# A minibinder against hydroxymyristoyl-ACP dehydratase

The target, hydroxymyristoyl-ACP dehydratase from Paenibacillus: MRAEDVLPYRKPWVLIDTIVQCSEADGVIARKHVSSSDFYVLGHFPGYSIYPGMLLLEGIVQAAGLLMERGIAEGGGRRDMKARFLQPVRPGDTVTYAVKRIREDRRSVVFAAEGTVDGRKVVRAFVEFVKGGDAD

The starting binder, 77 residues long: MTEREAVRILAERFRYLLDNFSSDASDNPEPFQNLLDIIGEKAGVPDLEELTGPKVTKEDIEQLKAQVDEILAKLDQ

Here is the predicted structure of the unmutated complex.
């Protein structure tokens, strides 16, 4: 399944290429192939070719959105994010994001996420989303 | 899409993420600095301040927000 067919973003700002798995029970497994030509701005990075870690986090946010109602890209309810960036990602790498719901109550949902390249961990994150715009 | 439009969208996405980080955002400033450097250079905004500590603090996040806002303002010219 192509991520652009289900996310509220448009190319080139869909930062996930493929959805491998998406269910409430098992979470999301999604992939992003990092290409210098897919995002020509990134391919001209001064000094060296590293995919910025903050874009890994944005990809995680987009993947988590598949387990939620729409509103993530639109700047929905308040969120708290923590991330640890473990290893660099370079053009030619394919990042696999695994995102799972780990807590949920009436007010919020928390996702745990991990990104890997060829089995190497490149990012870990926890993202909390506040449900709805009514803030109860 | 033009390069200017792409840089603007990237800066807006970065601004959104910065608005949503907790007070203990990260123990590594490089991922933040790398993206700021890219969009600043592409937008022609010189003299952006660098993050210097080993962690990204709440004050650093506010500095990043201000710098991204400066980039966005430049792109609107």
């Amino acid at each position: 399944m192509r991520a652009e067919d289900v996310l509220p973003y448009r190319k080139p700002w869909v930062l996930i290429d493929t959805i491998v798995q998406c269910s409430e029970a098992d979470g999301v497994i999604a992939r992003k192939h990092v290409s210098s030509s897919d995002f020509y701005v990134l391919g001209h990075f001064p000094g060296y070719s590293i995919y910025p870690g903050m874009l890994l986090l944005e990809g995680i946010v987009q993947a988590a959105g598949l387990l939620m109602e729409r509103g993530i890209a639109e700047g929905g309810g308040r969120r708290d994010m923590k991330a640890r960036f473990l290893q660099p990602v370079r053009p030619g790498d394919t990042v696999t994001y695994a995102v799972k719901r780990i807590r949920e109550d009436r007010r919020s949902v928390v996702f745990a996420a991990e990104g890997t390249v060829d089995g190497r961990k490149v990012v870990r994150a926890f993202v909390e989303f506040v449900k709805g715009g009514d803030a109860d | 899409m033009t390069e200017r439009e792409a840089v603007r969208i990237l800066a807006e996405r970065f601004r959104y993420l910065l608005d949503n980080f907790s007070s203990d955002a990260s123990d590594n400033p490089e991922p933040f600095q790398n993206l700021l450097d890219i969009i600043g250079e592409k937008a022609g905004v010189p003299d952006l301040e660098e993050l210097t500590g080993p962690k990204v603090t709440k004050e650093d996040i506010e500095q990043l927000k201000a710098q991204v806002d400066e980039i966005l303002a430049k792109l609107d010219q």

The site ran from target Trp13, Phe39 and Tyr40, across a helix bearing Met54, Leu57 and Glu58, to a strand spanning Arg79 to Phe85. The binder covered it with two helices and their connecting loop. All structures and binding effects described here were computed, not measured.

Each trial mutated the template, the best binder so far, and was compared with it. Below, residues belong to the binder unless assigned to the target.

## The first helix and the loop

Trial 1, p.Leu10Val/p.Asn20Gln, reduced predicted binding. Leu10 had rested against target Trp13, Phe39 and Leu55, while Asn20 had hydrogen-bonded to the target backbone at Arg79 and Met81. The variant could not be placed reliably. Either shortening the hydrophobic side chain or lengthening the amide may have spoiled the fit.

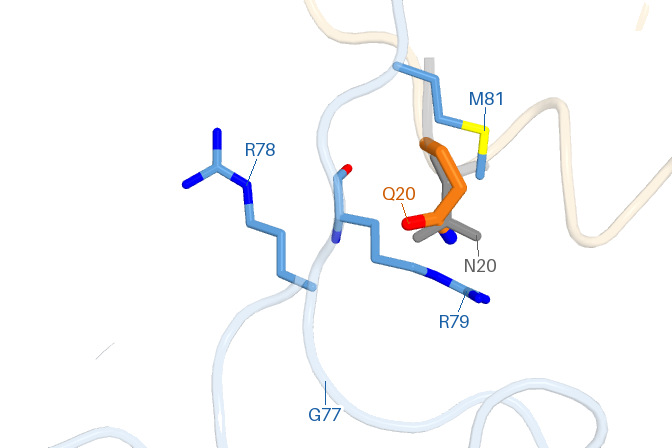
Mutation p.Asn20Gln on the template's pose, with the old side chain gray, the new one orange, and target Arg78, Arg79 and Met81 blue. Each close-up shows one of several predicted models, with close polar atoms joined by dashes; only those that persist from model to model count as bonds in the text.

Trial 2, p.Arg13Val/p.Glu41Ser, left predicted binding essentially unchanged, and the template stood. Arg13 had grazed target Tyr9 and Glu58, whereas valine lay against target Trp13. Position 41 made no lasting contact in either form. The new hydrophobic contact brought no evident net gain.

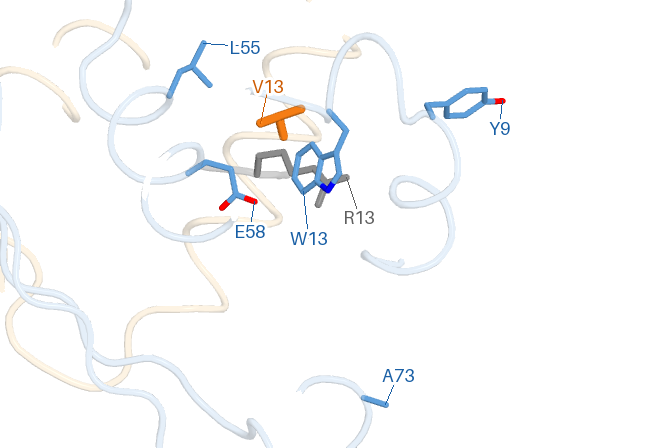
Mutation p.Arg13Val among target Tyr9, Trp13, Leu55 and Glu58.

In trial 3, p.Ala25Tyr/p.Asn34Asp came out ahead in the prediction and became the template. Alanine had scarcely reached the target strand, but tyrosine packed against target Lys82 and Arg84, whose long, cationic side chains can suit an aromatic ring. Position 34 exchanged a hydrogen bond to target Tyr48 for contact with target Pro52. Either mutation could have supplied the gain.

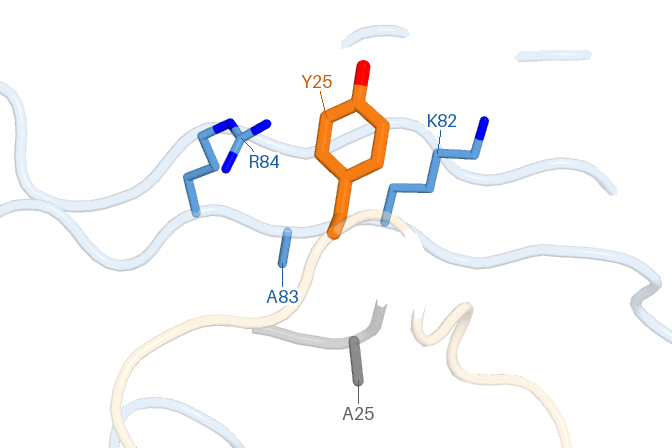
Mutation p.Ala25Tyr beside target Lys82, Ala83 and Arg84, with the old binder laid onto the new pose.

Trial 4, p.Tyr25Arg/p.Glu41Ile, underperformed in silico. Arg25 lost the tyrosine's contacts with target Lys82 and Arg84, possibly through repulsion between like charges. Ile41 gained a contact with target Phe45, but its separate effect was unknown.

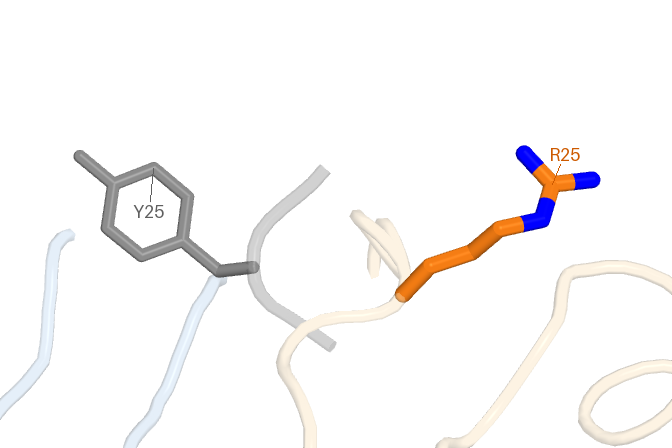
Mutation p.Tyr25Arg, with the old binder laid onto the new pose and no target residue near enough to draw.

Trial 5, p.Ile9Phe/p.Lys55Asn, was computed to be favorable, and both mutations were kept. Phe9 met target Trp13 as isoleucine had, while Leu10 shifted from that tryptophan to target Phe39. Position 55 had no stable target contact before or after. Aromatic pairing at position 9 was a plausible cause, although it was not tested alone.

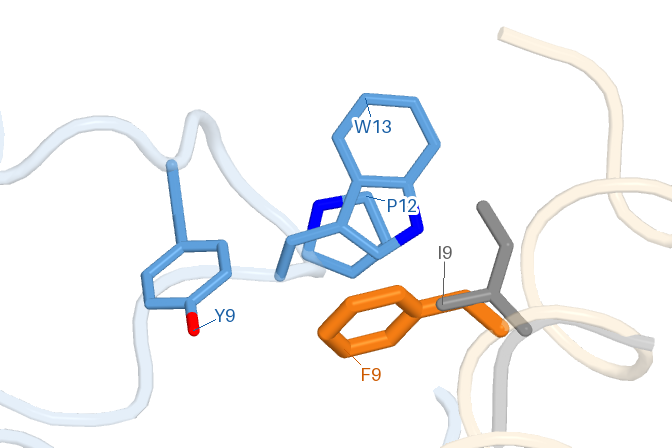
Mutation p.Ile9Phe with target Tyr9, Pro12 and Trp13.

## The target strand and the surface around target Met54

Predicted binding fell with p.Asn20Arg in trial 6. Arginine preserved the main-chain hydrogen bond with target Met81 but lost the bond to the backbone of target Arg79. Tyr16 also lost its packing against both residues. The short amide apparently matched the distance to the strand better.

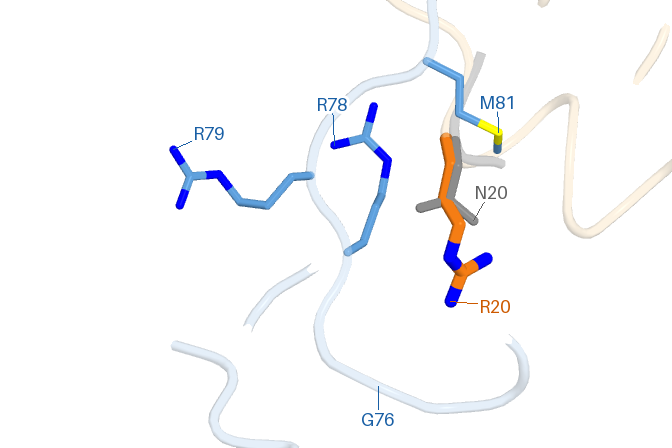
Mutation p.Asn20Arg near target Arg78, Arg79 and Met81.

Trial 7, p.Tyr16Glu, was expected to hurt. Tyrosine had hydrogen-bonded to target Arg79 and lain against both it and target Met81. Glutamate offered only a salt bridge to the arginine, suggesting that charge pairing could not replace the ring's packing.

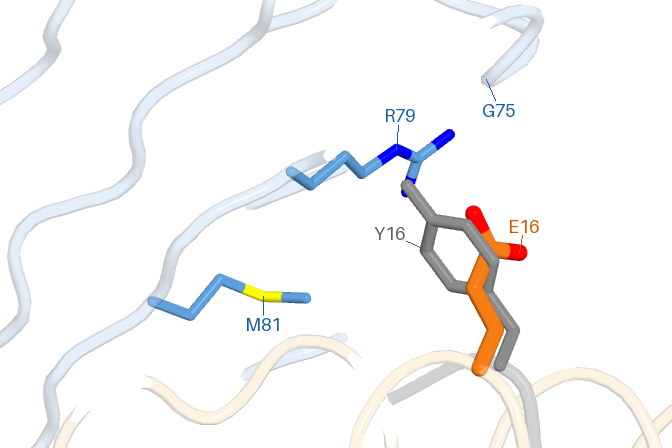
Mutation p.Tyr16Glu with target Gly75, Arg79 and Met81.

In trial 8, p.Leu17Val/p.Ser26Trp came out far behind in the prediction. Leu17 had nestled among target Met54, Leu57, Glu58 and Met81, while Ser26 had no steady partner. No dependable binding mode emerged. Valine may have underfilled the pocket, though the bulky tryptophan could also have interfered.

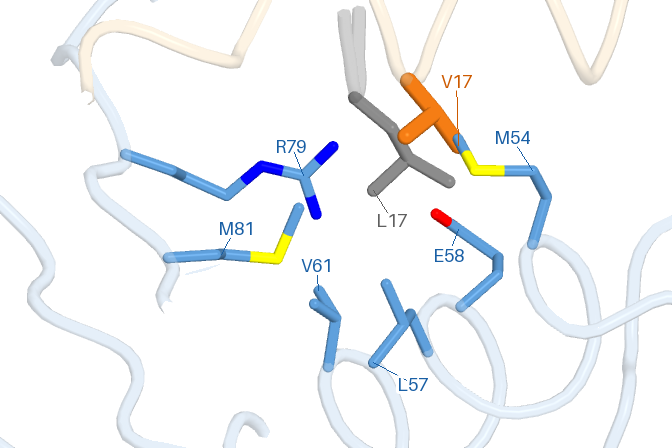
Mutation p.Leu17Val among target Met54, Leu57, Glu58 and Met81.

Trial 9, p.Pro31Gly/p.Asp37Leu, was computed to be unfavorable. The proline's packing against target Gly53 and Phe85 gave way to a main-chain hydrogen bond with target Met54. Position 37 touched target Phe45 in both forms. Losing the ring may have cost both surface and rigidity, but the two mutations were not separated.

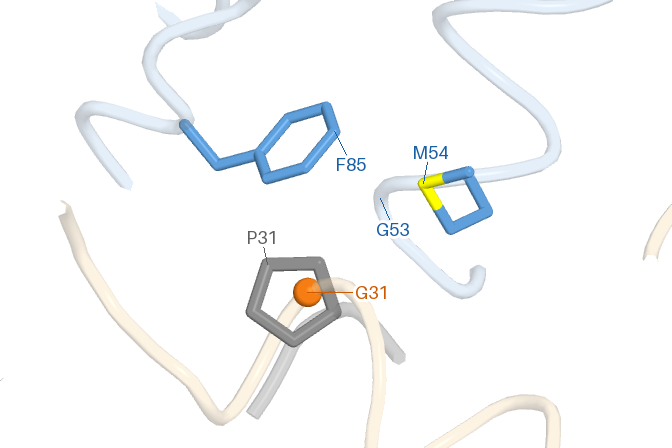
Mutation p.Pro31Gly beside target Gly53, Met54 and Phe85.

In trial 10, p.Tyr16Ser sharply reduced predicted binding. Serine only brushed target Arg79, losing the hydrogen bond to it and the packing against target Met81. As with glutamate, the result pointed to a need for the ring's reach and surface, which a hydroxyl alone could not supply.

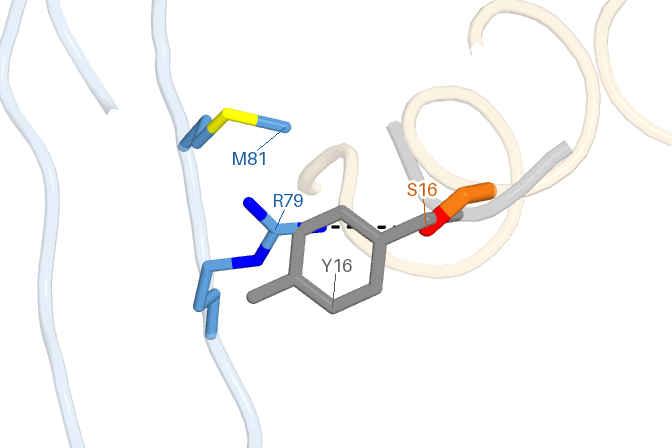
Mutation p.Tyr16Ser with target Arg79 and Met81.

Trial 11, p.Leu10Trp/p.Ser26Tyr, underperformed badly in silico. Leu10 had lain against target Phe39 and Tyr40, and Ser26 had made no persistent contact. The variant had no reliable placement, so crowding by either large ring remained a conjecture.

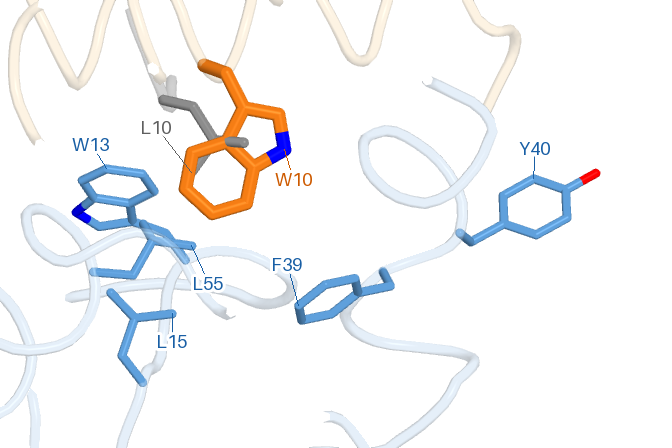
Mutation p.Leu10Trp among target Trp13, Phe39, Tyr40 and Leu55.

The pair p.Phe14Leu/p.Leu17His, in trial 12, was expected to hurt greatly. Leu14 still touched target Met54. His17 retained contact with target Met54, Leu57 and Met81 and hydrogen-bonded to target Glu58. That bond may not have repaid the burial of a polar ring, and the smaller residue at position 14 may have added to the loss.

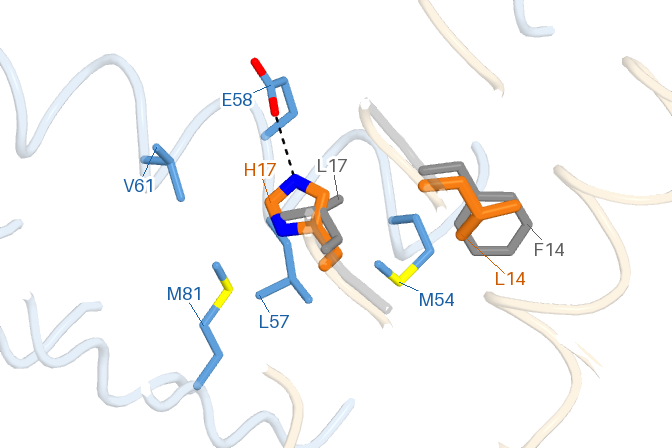
Mutations p.Phe14Leu/p.Leu17His with target Met54, Leu57, Glu58 and Met81.

## The loop and its neighboring helix positions

Trial 13, p.Phe9Ile/p.Phe21Ala, fell far behind in the prediction. Phe9 had touched target Trp13, and Phe21 had covered target Leu57, Met81 and Ala83. The new complex could not be modelled with confidence. Because earlier templates had tolerated Ile9, removal of the Phe21 ring seemed the likelier main cause.

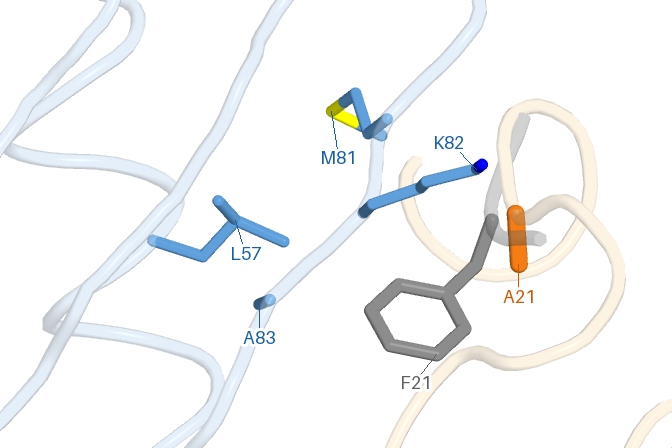
Mutation p.Phe21Ala among target Leu57, Met81, Lys82 and Ala83.

In trial 14, p.Ser22Leu was computed to be strongly unfavorable. The main-chain bond to target Met81 survived, while packing moved from target Lys82 to target Asp80. Farther away, Leu35 and Ile38 lost contact with target Leu55 and Pro52, respectively. A larger, nonpolar group on this charged stretch may have displaced the binder.

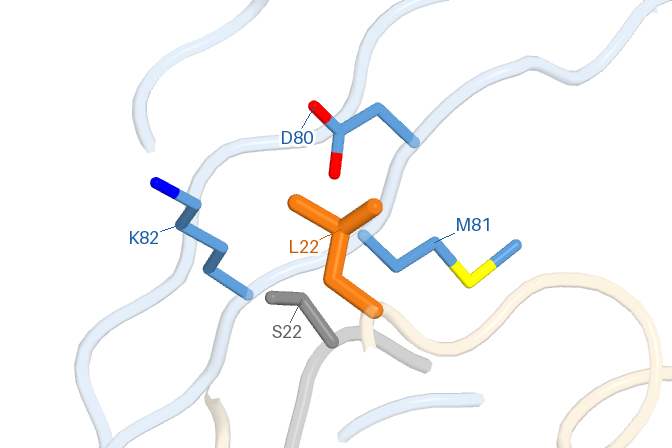
Mutation p.Ser22Leu beside target Asp80, Met81 and Lys82.

Predicted binding dropped steeply with p.Glu3Gln/p.Leu17Phe in trial 15. Glu3 had touched target Phe39, and Leu17 had occupied the pocket between target Met54 and Met81. No trustworthy pose was found. Together with the valine and histidine variants, this suggested a pocket suited to leucine's shape, although each carried a second mutation.

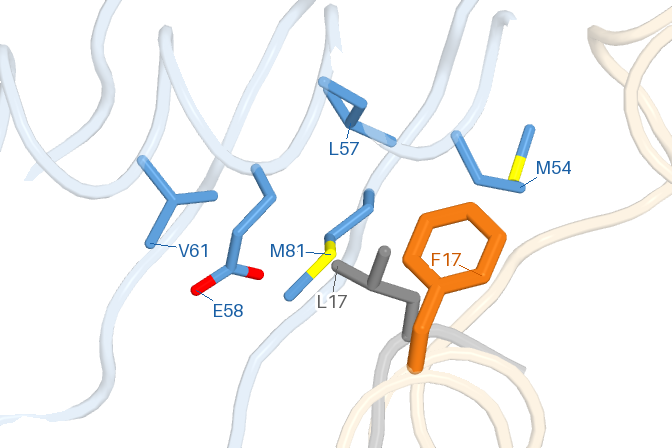
Mutation p.Leu17Phe among target Met54, Leu57, Val61 and Met81.

Trial 16, p.Asp27Asn, improved predicted binding and was carried forward. Aspartate had only skimmed target Arg84, whereas asparagine hydrogen-bonded to the backbone of target Ala83. An amide can donate a hydrogen bond where a carboxylate cannot, which probably explained the gain. Pro31 also acquired a main-chain bond with target Met54.

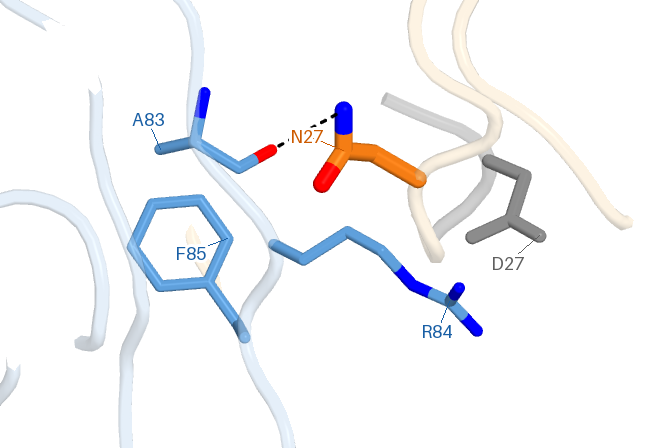
Mutation p.Asp27Asn with target Ala83, Arg84 and Phe85.

In trial 17, p.Phe14Met underperformed in silico. Phenylalanine had packed against target Met54, which the replacement hardly reached. Leu18 and Leu35 gained contacts with that residue, but apparently did not make up for the broad, rigid ring.

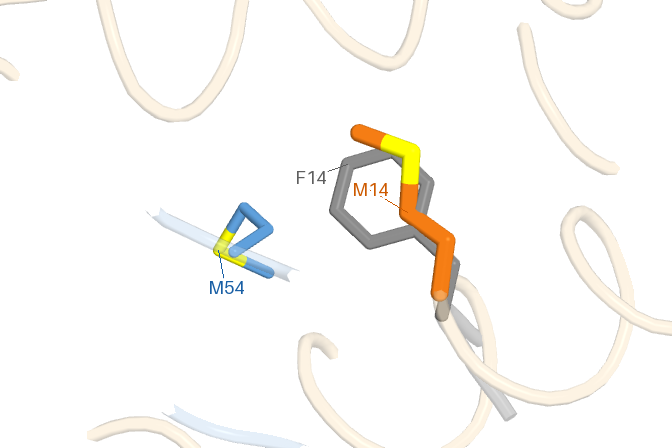
Mutation p.Phe14Met beside target Met54.

Trial 18, p.Ser23Pro, outperformed the template in silico and was retained. Neither residue made steady contact with the target, but the surrounding loop changed partners. Phe21 reached target Lys82, Ser22 hydrogen-bonded to target Asp80, and Ser26 met target Arg84, while Tyr25 lost its packing along the strand. Proline may have acted indirectly by restricting the loop's shape.

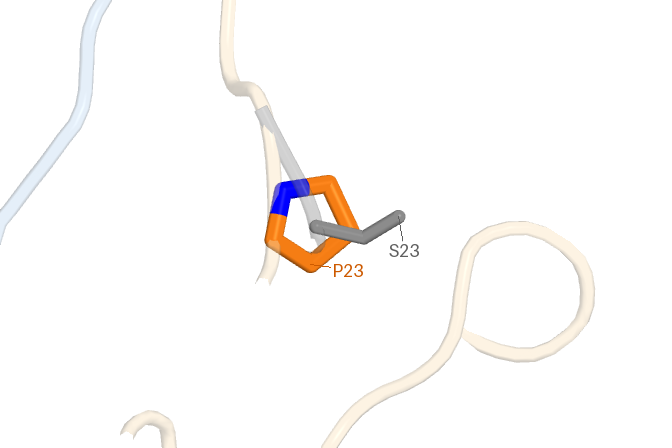
Mutation p.Ser23Pro, with no target residue near enough to draw.

## The interface as a whole

The best design carried p.Ile9Phe/p.Ser23Pro/p.Ala25Tyr/p.Asp27Asn/p.Asn34Asp/p.Lys55Asn. It came out far ahead of the starting binder in the prediction, with a confidently modelled interface.

Its sequence: MTEREAVRFLAERFRYLLDNFSPDYSNNPEPFQDLLDIIGEKAGVPDLEELTGPNVTKEDIEQLKAQVDEILAKLDQ

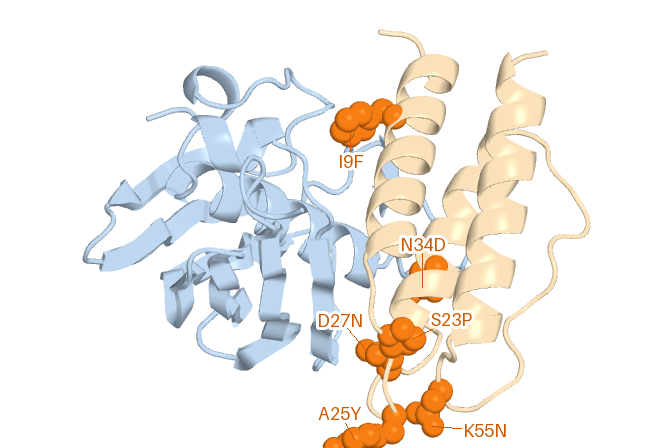
The final complex, with the target pale blue, the binder pale orange, and side chains that differ from the start as orange spheres.

The predictions favored a closely fitted hydrophobic center, with Phe14, Leu17 and Phe21 over target Met54, Leu57 and Met81. On the flanks, they favored designs with Phe9 against target Trp13, Leu10 against target Phe39, and Pro31 against target Gly53 and Phe85. Of these preferences, only Phe14 was tested in isolation.

Along the target strand, single mutations supported a tyrosine at position 16, short amides at 20 and 27 for bonding to the backbone, a small polar residue at 22, and proline at 23. The role of Tyr25 was less certain, since its packing did not persist.

The predictions disfavored removing the rings at positions 14 and 16, placing arginine at 20, or putting hydrophobic bulk at 22. Paired mutations also cautioned against resizing Leu10, Leu17 or Phe21, and against arginine at 25 or large aromatics at 26. Variants that gained a salt bridge or hydrogen bond at the expense of close packing were predicted to bind less well.